# Shaping an antibody against the ANKRD31 RAMA domain

An aspartate stands out from a short helix on this target, just ahead of a pair of leucines and a glycine-rich loop. The target is the RAMA domain of human ankyrin repeat domain-containing protein 31, and the binder is an antibody Fv modelled across that patch.

Target sequence: KKALNYSTAPKKKCIQIKDLILLGRINPGNNILEFKTQETTHKASILLNGKLKVESGQIYKNPVTWLKDLLGGNSYVTWNYAWSKVTYLGKELLRY

Starting antibody: VH: QVQLVQSGAEVKKPGASVKVSCKASGYTFDGYSMHWVRQAPGQGLEWMGRISPRDGHTKYAPRLQDRVTMTRDTSTSTVYMELSSLRSEDTAVYYCARWATIEKDYWGQGTTVTVSS VL: DVVMTQSPLSLPVTLGQPASISCKSSQSLVSENGNNMLNWFQQRPGQSPRRLIYWASNRASGVPDRFSGSGSGTDFTLKISRVEAEDVGVYYCMQNLHSPLTFGQGTRLEIK

Predicted starting complex, target first:
């Protein structure tokens, strides 16, 4: 059960922000990602390396880690959830 | 207006089961996890588990995992918590709660479950 | 399970005086993103709990600024700069980094 290097080296088949940048489908920019919740719209910038930076200055690896912190560390946030809820220029990330 | 409305109080015998409902309104039901927390009389808070309404994924406190089941009905925006093989120490107020760390939490009004021999 | 240890468990305070509650966790609460996943809840008599503080030091919406949180890693503190009558209740710390989510035993704040 214990994850070793072989089993803990997650091979995500899912596209990441940096992949979309390299493919020219999205661009880095200030406060260009949005996550709309009941109370407000949370925003993040896309950095040149594909990481996210929020208004507080905090850096997140990707939309999944960003939303996990926003909703709670023990929240069930999958790639599909995050990419269906975070938008770039008004469209869900998963549509890019 | 977000509301979480729970089912009414229950009195049970040891060995029985109880199923408490929590009806959500005023927000996108599948956007947030629903947690269950209980509080025995005069005691602290105990997290029982949570359910993601989007796909029904659950995580339970290990101490309760053999006796607790959480389900949801997306058509009625309702989550359920069922606790089986009841004991007197399961007497408590049971709360559902929608938690989002940086946004406002919402709690149900609580459901008193009394288990008496 | 991460054990959350609060002290004191009973805290009588004179109106207008400061109050301080300690919470220690058996494991680090620092997430991979650098946030301390430590929360403080207040439960007034007869009411559901409400969150006062998240990420160790951020006040939840609508919480008066006399409440403040501090600390990191495993050691955390909730302070009330001037206790008011409405502050009577039980205060719980709670961690939401590790599963299962765990609360401290609670600190009962009373006006003496």
């Amino acid at each position: 059960k214990k994850a070793l290097n072989y089993s803990t080296a997650p091979k995500k088949k899912c596209i990441q922000i940096k992949d979309l940048i390299l493919l020219g489908r999205i661009n880095p920019g200030n406060n260009i990602l949005e996550f709309k919740t009941q109370e407000t719209t949370h925003k993040a910038s896309i950095l040149l390396n594909g990481k996210l930076k929020v208004e507080s200055g905090q850096i997140y690896k990707n939309p999944v880690t960003w939303l996990k912190d926003l909703l709670g560390g023990n929240s069930y946030v999958t790639w599909n959830y995050a990419w269906s809820k975070v938008t770039y220029l008004g469209k869900e990330l998963l549509r890019y | 207006q977000v509301q979480l409305v729970q089912s009414g109080a229950e009195v049970k015998k040891p060995g029985a089961s109880v199923k408490v409902s929590c009806k959500a309104s005023g927000y996108t039901f599948d956007g947030y996890s629903m947690h269950w927390v209980r509080q025995a009389p005069g005691q602290g808070l105990e997290w029982m588990g949570r359910i993601s309404p989007r796909d029904g994924h659950t995580k339970y406190a290990p101490r309760l995992q053999d006796r607790v089941t959480m389900t949801r009905d997306t058509s009625t925006s309702t989550v359920y918590m069922e606790l089986s093989s009841l004991r007197s120490e399961d007497t408590a107020v049971y709360y559902c709660a929608r938690w989002a760390t940086i946004e406002k939490d919402y709690w149900g009004q609580g459901t008193t479950v009394t288990v008496s021999s | 399970d991460v054990v959350m240890t609060q002290s004191p468990l009973s805290l009588p305070v004179t109106l207008g005086q400061p109050a301080s509650i300690s919470c220690k966790s058996s494991q680090s609460l620092v997430s991979e993103n650098g946030n301390n996943m430590l929360n403080w809840f207040q439960q007034r008599p007869g009411q559901s709990p409400r969150r006062l503080i998240y990420w160790a030091s951020n006040r939840a919406s609508g919480v008066p600024d006399r409440f403040s949180g501090s600390g990191s890693g495993t050691d955390f503190t909730l302070k009330i700069s001037r206790v008011e009558a409405e502050d009577v209740g039980v205060y719980y710390c709670m961690q939401n980094l590790h599963s299962p989510l765990t609360f401290g035993q609670g600190t009962r704040l009373e006006i003496k």

Every structure and change in binding here comes from computer prediction, with nothing measured at the bench. Numbering is sequential along each chain and follows no antibody scheme. Each round mutates the running best, initially the starting antibody, and is compared with it.

## Round 1

Heavy-chain G31→F and R98→S come with light-chain W55→E. The glycine's backbone hydrogen-bonds to target Y81, the arginine grazes target Q38, and the tryptophan rests on target D69.

The set is predicted to be strongly deleterious, leaving no reliable pose. Placing a glutamate beside target D69 could cause repulsion, though either heavy-chain mutation may also be responsible.

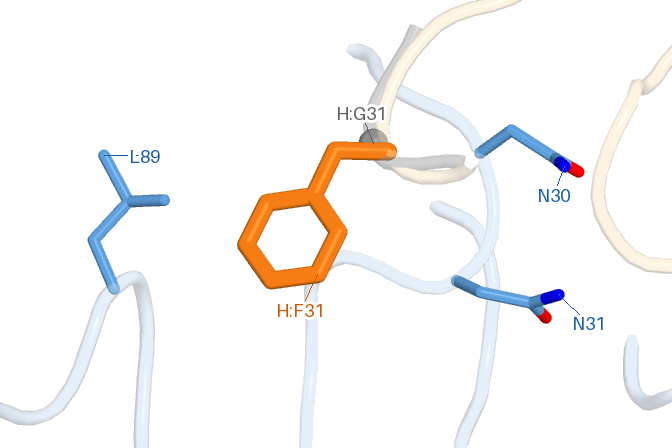
Heavy-chain G31→F with the old binder laid onto the new pose, showing the old side chain in gray, the new in orange, and target N30, N31 and L89 in blue. The close-ups each come from a single predicted structure, whose polar contacts are dashed; the discussion ignores those that don't recur across predictions.

## Round 2

The mutations are heavy-chain Y32→L and R54→W. The tyrosine covers target L71 and hydrogen-bonds to the target Q38 backbone. The arginine lies on target Y81 and bonds to S84, close to the like-charged K85.

The predicted effect is neutral, so neither is kept. Tryptophan spreads over target Y81, S84 and K85, while leucine retains only the L71 contact. Relief of charge repulsion may offset the lost hydrogen bonds.

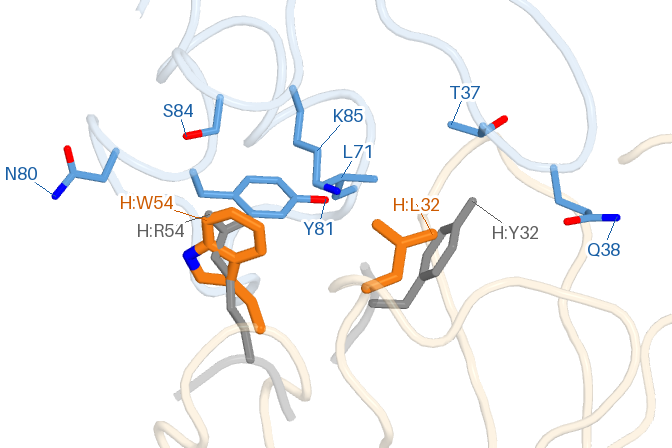
Heavy-chain R54→W and Y32→L, with target Q38, L71, Y81, S84 and K85.

## Round 3

Heavy-chain R54→Y, beside target Y81, joins heavy-chain E103→S and light-chain S99→A. The glutamate hydrogen-bonds to target T37 and H42 but sits near the acidic E39; the light-chain serine skims target N74.

This is also predicted to be neutral and is set aside. Tyrosine keeps the target Y81 contact, and the new serine bonds to target E39, perhaps compensating for the bonds that glutamate made.

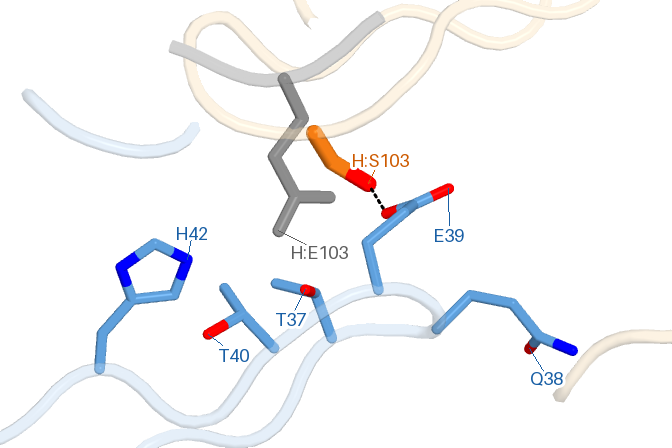
Heavy-chain E103→S, with target T37, E39 and H42.

## Round 4

The heavy chain takes H57→W, W99→F and E103→H. The original residues respectively lean on target Y76, brush target L71, and bond to target T37 and H42.

The prediction is strongly deleterious. Without a trustworthy pose, contacts cannot explain it, although a ring may fit poorly where the flexible glutamate sat.

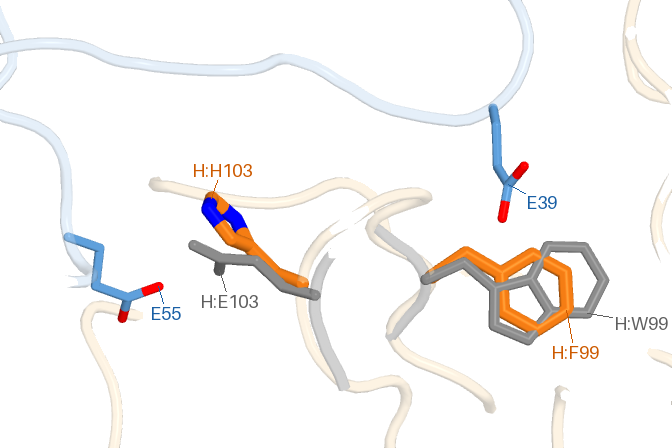
Heavy-chain E103→H and W99→F, with target E39 and E55 and the old binder laid onto the new pose.

## Round 5

Heavy-chain G31→F returns with heavy-chain E103→R, altering the glycine that bonds to target Y81 and the glutamate that bridges target T37 and H42.

Together they are predicted to be strongly deleterious, and no dependable complex emerges. Arginine might seem a natural partner for target E39, but its bulk, or phenylalanine's in place of glycine, could outweigh any attraction.

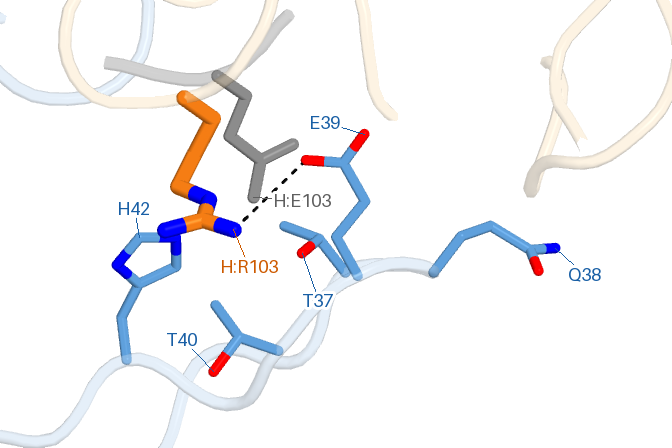
Heavy-chain E103→R, with target T37, E39 and H42.

## Round 6

Light-chain N33→H and N35→H change CDR-L1. Both asparagines hydrogen-bond to target Q58 and D69, and the first also reaches target Y60 and the T65 backbone.

The pair is predicted to be deleterious. Light-chain H33 loses the bonds to target D69 and T65, and light-chain H35 loses target Q58. Compact amides probably match this polar surface better than a pair of rings.

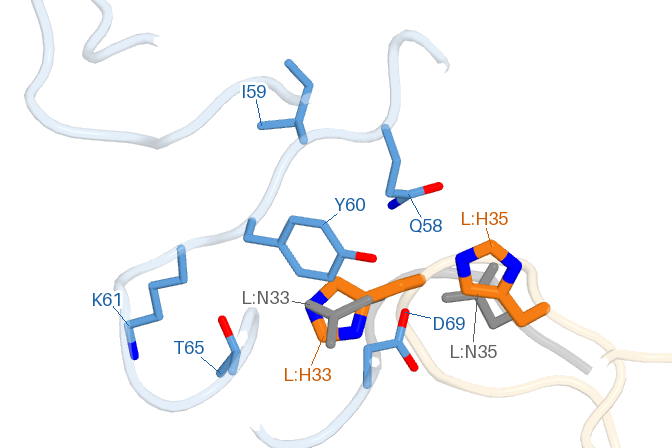
Light-chain N33→H and N35→H, with target Q58, Y60, T65 and D69.

## Round 7

Heavy-chain S52→V and K104→M accompany light-chain V30→L. The serine sits against target Y76, the lysine's backbone bonds to target E39, and the light-chain valine has no consistent target partner.

A strongly deleterious effect is predicted. The antibody cannot be placed with confidence, so the cause stays unresolved.

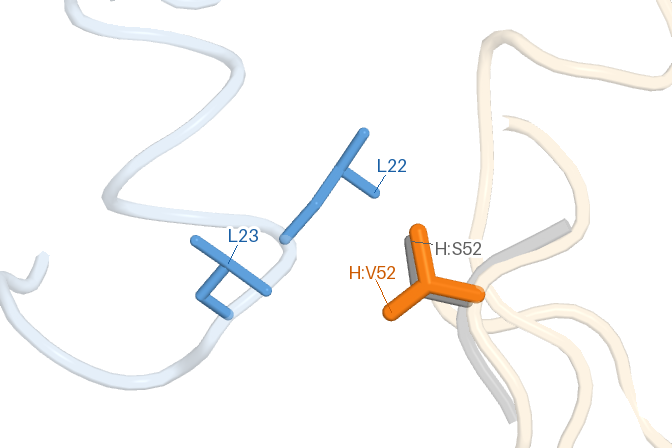
Heavy-chain S52→V, with target L22 and L23 and the old binder laid onto the new pose.

## Round 8

Heavy-chain R54→Y is paired with light-chain N33→M. The arginine contacts target Y81 and S84, while the asparagine bonds to target Q58, T65 and D69.

The result is predicted to be neutral, and the starting antibody stays. Tyrosine fits against target N80, Y81 and K85 and bonds to S84. Methionine keeps a backbone bond to target Q58 but cannot replace the amide's bonds, so a gain and a loss may cancel.

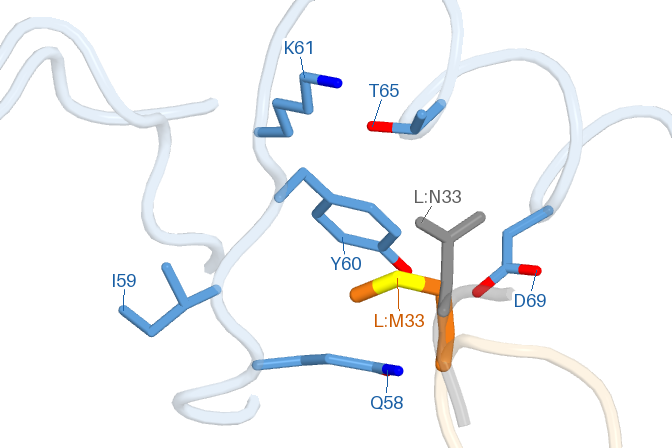
Light-chain N33→M, with target Q58, Y60, T65 and D69.

## Round 9

Next come heavy-chain D55→N, H57→V and E103→H. The aspartate grazes target Y76, the histidine rests on it, and the glutamate bonds to target T37 and H42.

These are predicted to be strongly deleterious, with no credible pose. Histidine or arginine at heavy-chain 103 has now repeatedly accompanied a lost pose, which is suggestive, although neither appears alone.

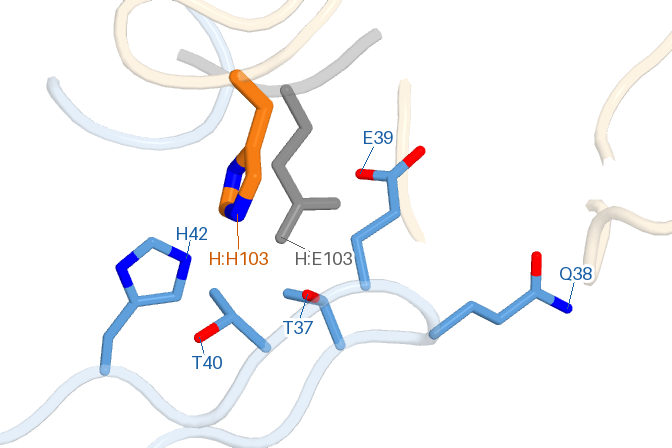
Heavy-chain E103→H, with target T37, E39 and H42.

## Round 10

Heavy-chain I102→L alters a residue nestled against target H42 and L70, and light-chain S31→K alters one at the fringe of target D69.

The combination is predicted to be deleterious. Lysine forms a salt bridge with target D69, but leucine loses target H42, and heavy-chain contacts with target Q38 and Y81 drop away. The new charge pair may come at the cost of shifting the wider interface.

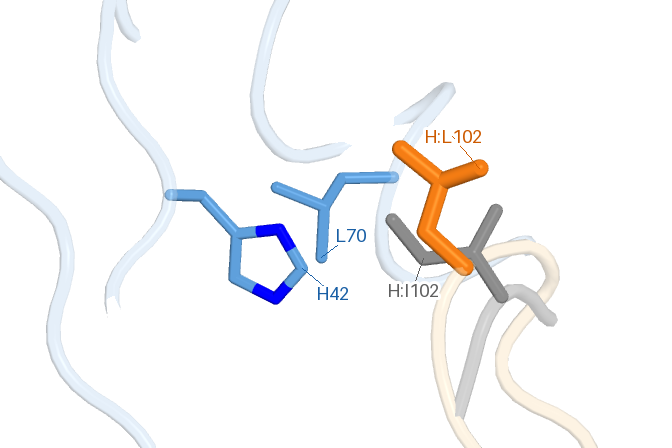
Heavy-chain I102→L, with target H42 and L70.

## Round 11

Heavy-chain R54→Y now comes with light-chain N96→D. The arginine touches target Y81 and S84 near K85, and the asparagine pairs backbone to backbone with target G73 and N74.

This is predicted to be beneficial and becomes the running best. Tyrosine keeps the arginine's partners and lies against target K85 without repelling it. Aspartate preserves the backbone bonds, while light-chain H98 gains one to target N74. Removing the repulsion plausibly helps, but the tyrosine also appears in neutral rounds, so neither mutation earns sole credit.

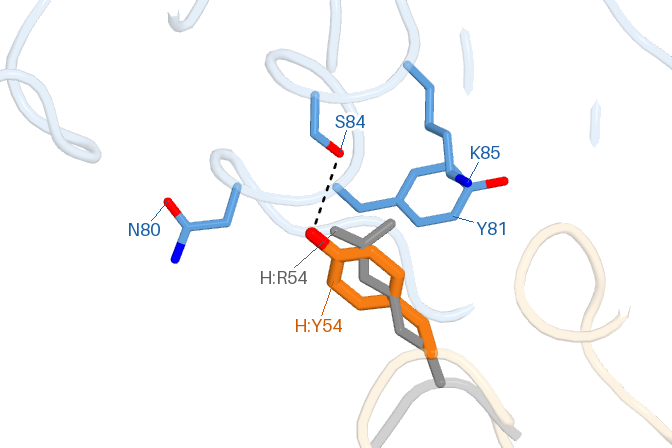
Heavy-chain R54→Y, with target N80, Y81, S84 and K85.

## Round 12

Heavy-chain Y54→R and light-chain D96→N restore the original residues facing target Y81 and N74. Heavy-chain E103→D shortens the acid bonded to target T37 and H42.

The predicted effect is deleterious. Arginine again sits near target K85, and aspartate holds target T37 but misses H42, presumably for lack of reach. The reversions alone could explain the decline.

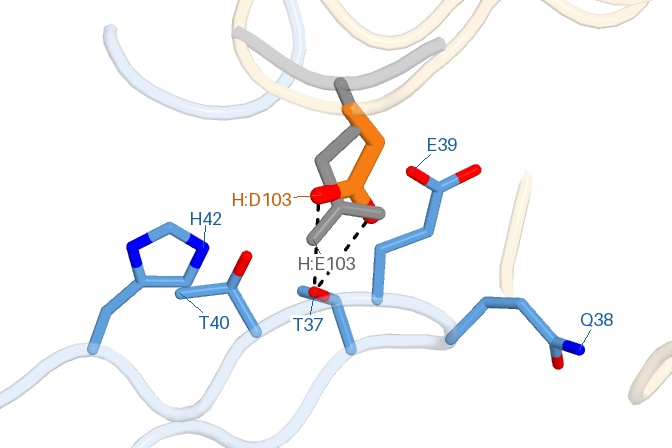
Heavy-chain E103→D, with target T37, E39 and H42.

## Round 13

Heavy-chain I102→V trims the side chain on target H42 and L70, while light-chain G34→S replaces a glycine just brushing target Q58.

The pair is predicted to be neutral and is not carried forward. Serine finds no lasting partner. Valine loses target H42 but keeps its packing and backbone bond with target L70, which suggests that the H42 packing is dispensable and does not by itself explain round 10.

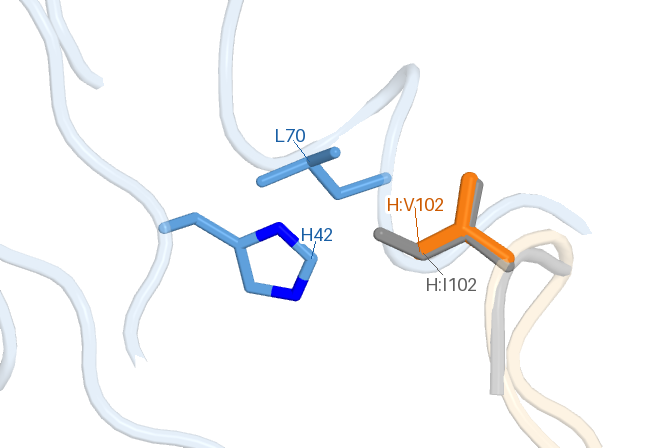
Heavy-chain I102→V, with target H42 and L70.

## Round 14

Heavy-chain S52→V and light-chain M37→W enlarge residues lying on target Y76 and G72, respectively.

The outcome is predicted to be deleterious. Valine still meets target Y76, and tryptophan covers target D69, G72 and G73, but heavy-chain R50 and T101 lose bonds to the target backbone at N74 and L71. Extra bulk may displace neighbours that need a close approach.

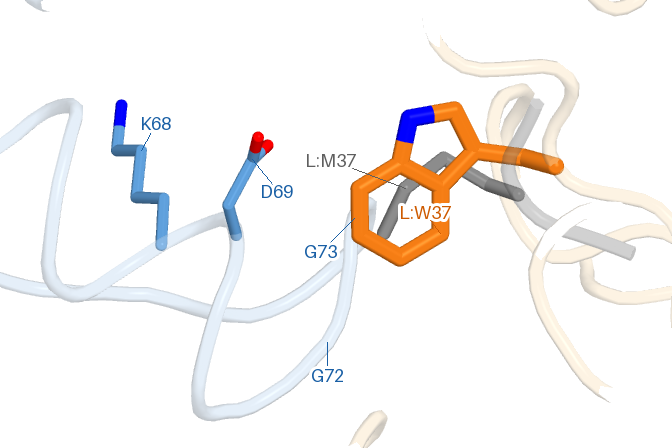
Light-chain M37→W, with target D69, G72 and G73.

## Round 15

Heavy-chain Y27→N joins light-chain S31→N and S99→A. Light-chain S31 hydrogen-bonds to target D69; the tyrosine and the other serine only skim target Q38 and N74, respectively.

The set is predicted to be strongly beneficial, and all three enter the running best. Their own contacts hardly change, so they do not explain the size of the gain. Elsewhere, heavy-chain R98 forms a salt bridge with target E39 and heavy-chain H35 meets target G73, hinting at a subtle reseating of the antibody.

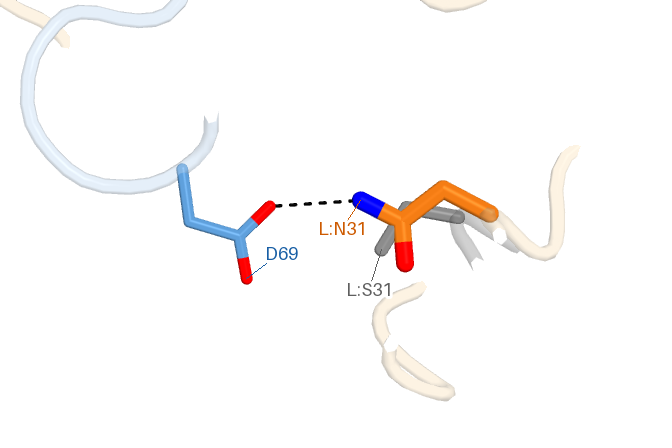
Light-chain S31→N, with target D69.

## Round 16

The heavy chain receives P53→F, Y54→R and E103→G. The proline has no regular target contact, the tyrosine lies on target Y81, and the glutamate engages target T37, E39 and H42.

The prediction is deleterious, though with some doubt, and the running best stands. Neither phenylalanine nor glycine holds the target, and arginine returns a positive charge near target K85. Lost bonds and renewed repulsion are both plausible costs.

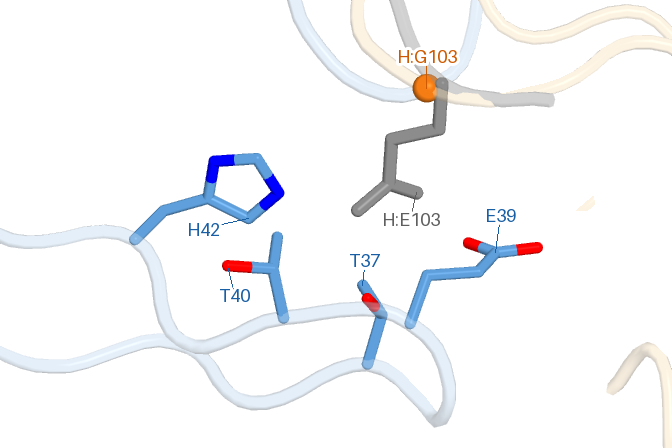
Heavy-chain E103→G, with target T37, E39 and H42.

## Round 17

Heavy-chain A100→L comes with light-chain N35→T. The alanine only just reaches target L70 and L71, and the asparagine bonds to target Q58 and D69.

A slightly beneficial effect is predicted, and both are kept. Leucine settles against target T37 and L71, while threonine gives up target Q58 but bonds to and rests on D69. Better hydrophobic filling may be partly offset by lost salt bridges to target E39 and K85.

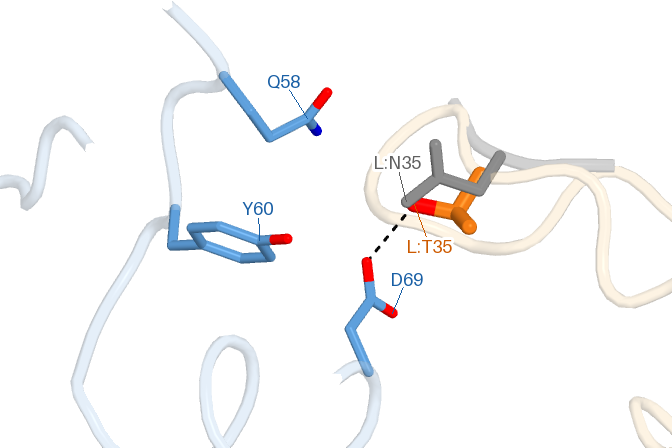
Light-chain N35→T, with target Q58, Y60 and D69.

## Round 18

Heavy-chain L100→T and E103→G shrink the leucine on target T37 and L71 and the glutamate bonded to target T37 and H42.

This is predicted to be deleterious. Threonine retains only target L71, and glycine merely grazes target E39. Both let go of target T37, a likely reason for the decline.

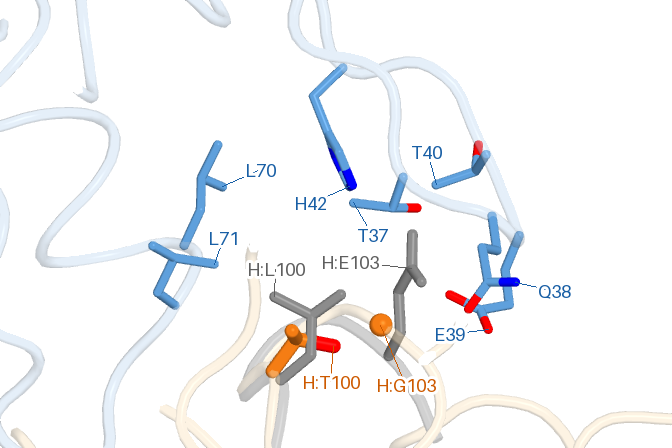
Heavy-chain E103→G and L100→T, with target T37, E39, H42 and L71.

## The resulting design and what the target wants

The overall best is the round 17 antibody, predicted to bind far better than the start. It carries heavy-chain Y27→N, R54→Y and A100→L, and light-chain S31→N, N35→T, N96→D and S99→A.

Final antibody: VH: QVQLVQSGAEVKKPGASVKVSCKASGNTFDGYSMHWVRQAPGQGLEWMGRISPYDGHTKYAPRLQDRVTMTRDTSTSTVYMELSSLRSEDTAVYYCARWLTIEKDYWGQGTTVTVSS VL: DVVMTQSPLSLPVTLGQPASISCKSSQSLVNENGTNMLNWFQQRPGQSPRRLIYWASNRASGVPDRFSGSGSGTDFTLKISRVEAEDVGVYYCMQDLHAPLTFGQGTRLEIK

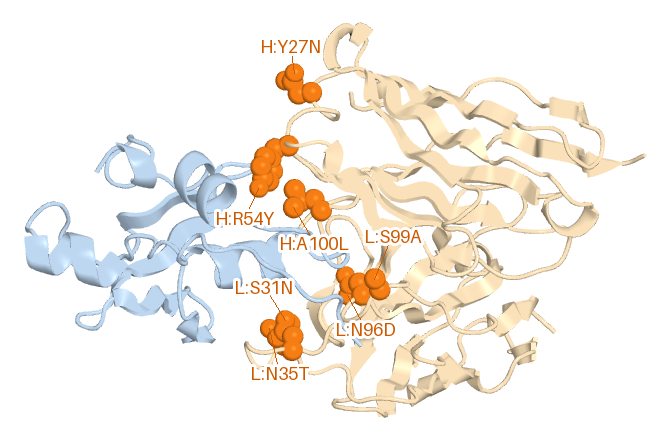
The final complex, with the target in pale blue, the antibody in pale orange, and side chains that differ from the start as orange spheres.

Because the mutations come in groups, preferences at single positions remain inferences. Around target D69, the predictions favor small, neutral hydrogen-bond donors: light-chain N31, N33 and T35, with light-chain W55 alongside. Target L70 and L71 suit aliphatic side chains at heavy-chain 100 and 102, with heavy-chain T101 bonding to the backbone between them.

The target's G73 and N74 loop is held largely through backbone bonds involving light-chain D96 and heavy-chain R50. Target Y76 and Y81 meet the rings of heavy-chain H57 and Y54, and an uncharged residue appears preferable near target K85. For target T37 and H42, the predictions favor keeping heavy-chain E103 despite the nearby target E39, although serine is tolerated in one combination.

They disfavor designs with histidine, arginine or glycine at heavy-chain 103, phenylalanine at heavy-chain 31, or valine at heavy-chain 52. The same goes for paired histidines or a new charge facing target D69, and for added bulk over the target's glycine loop. A new contact seems to pay only when the surrounding hydrogen-bond network largely survives it.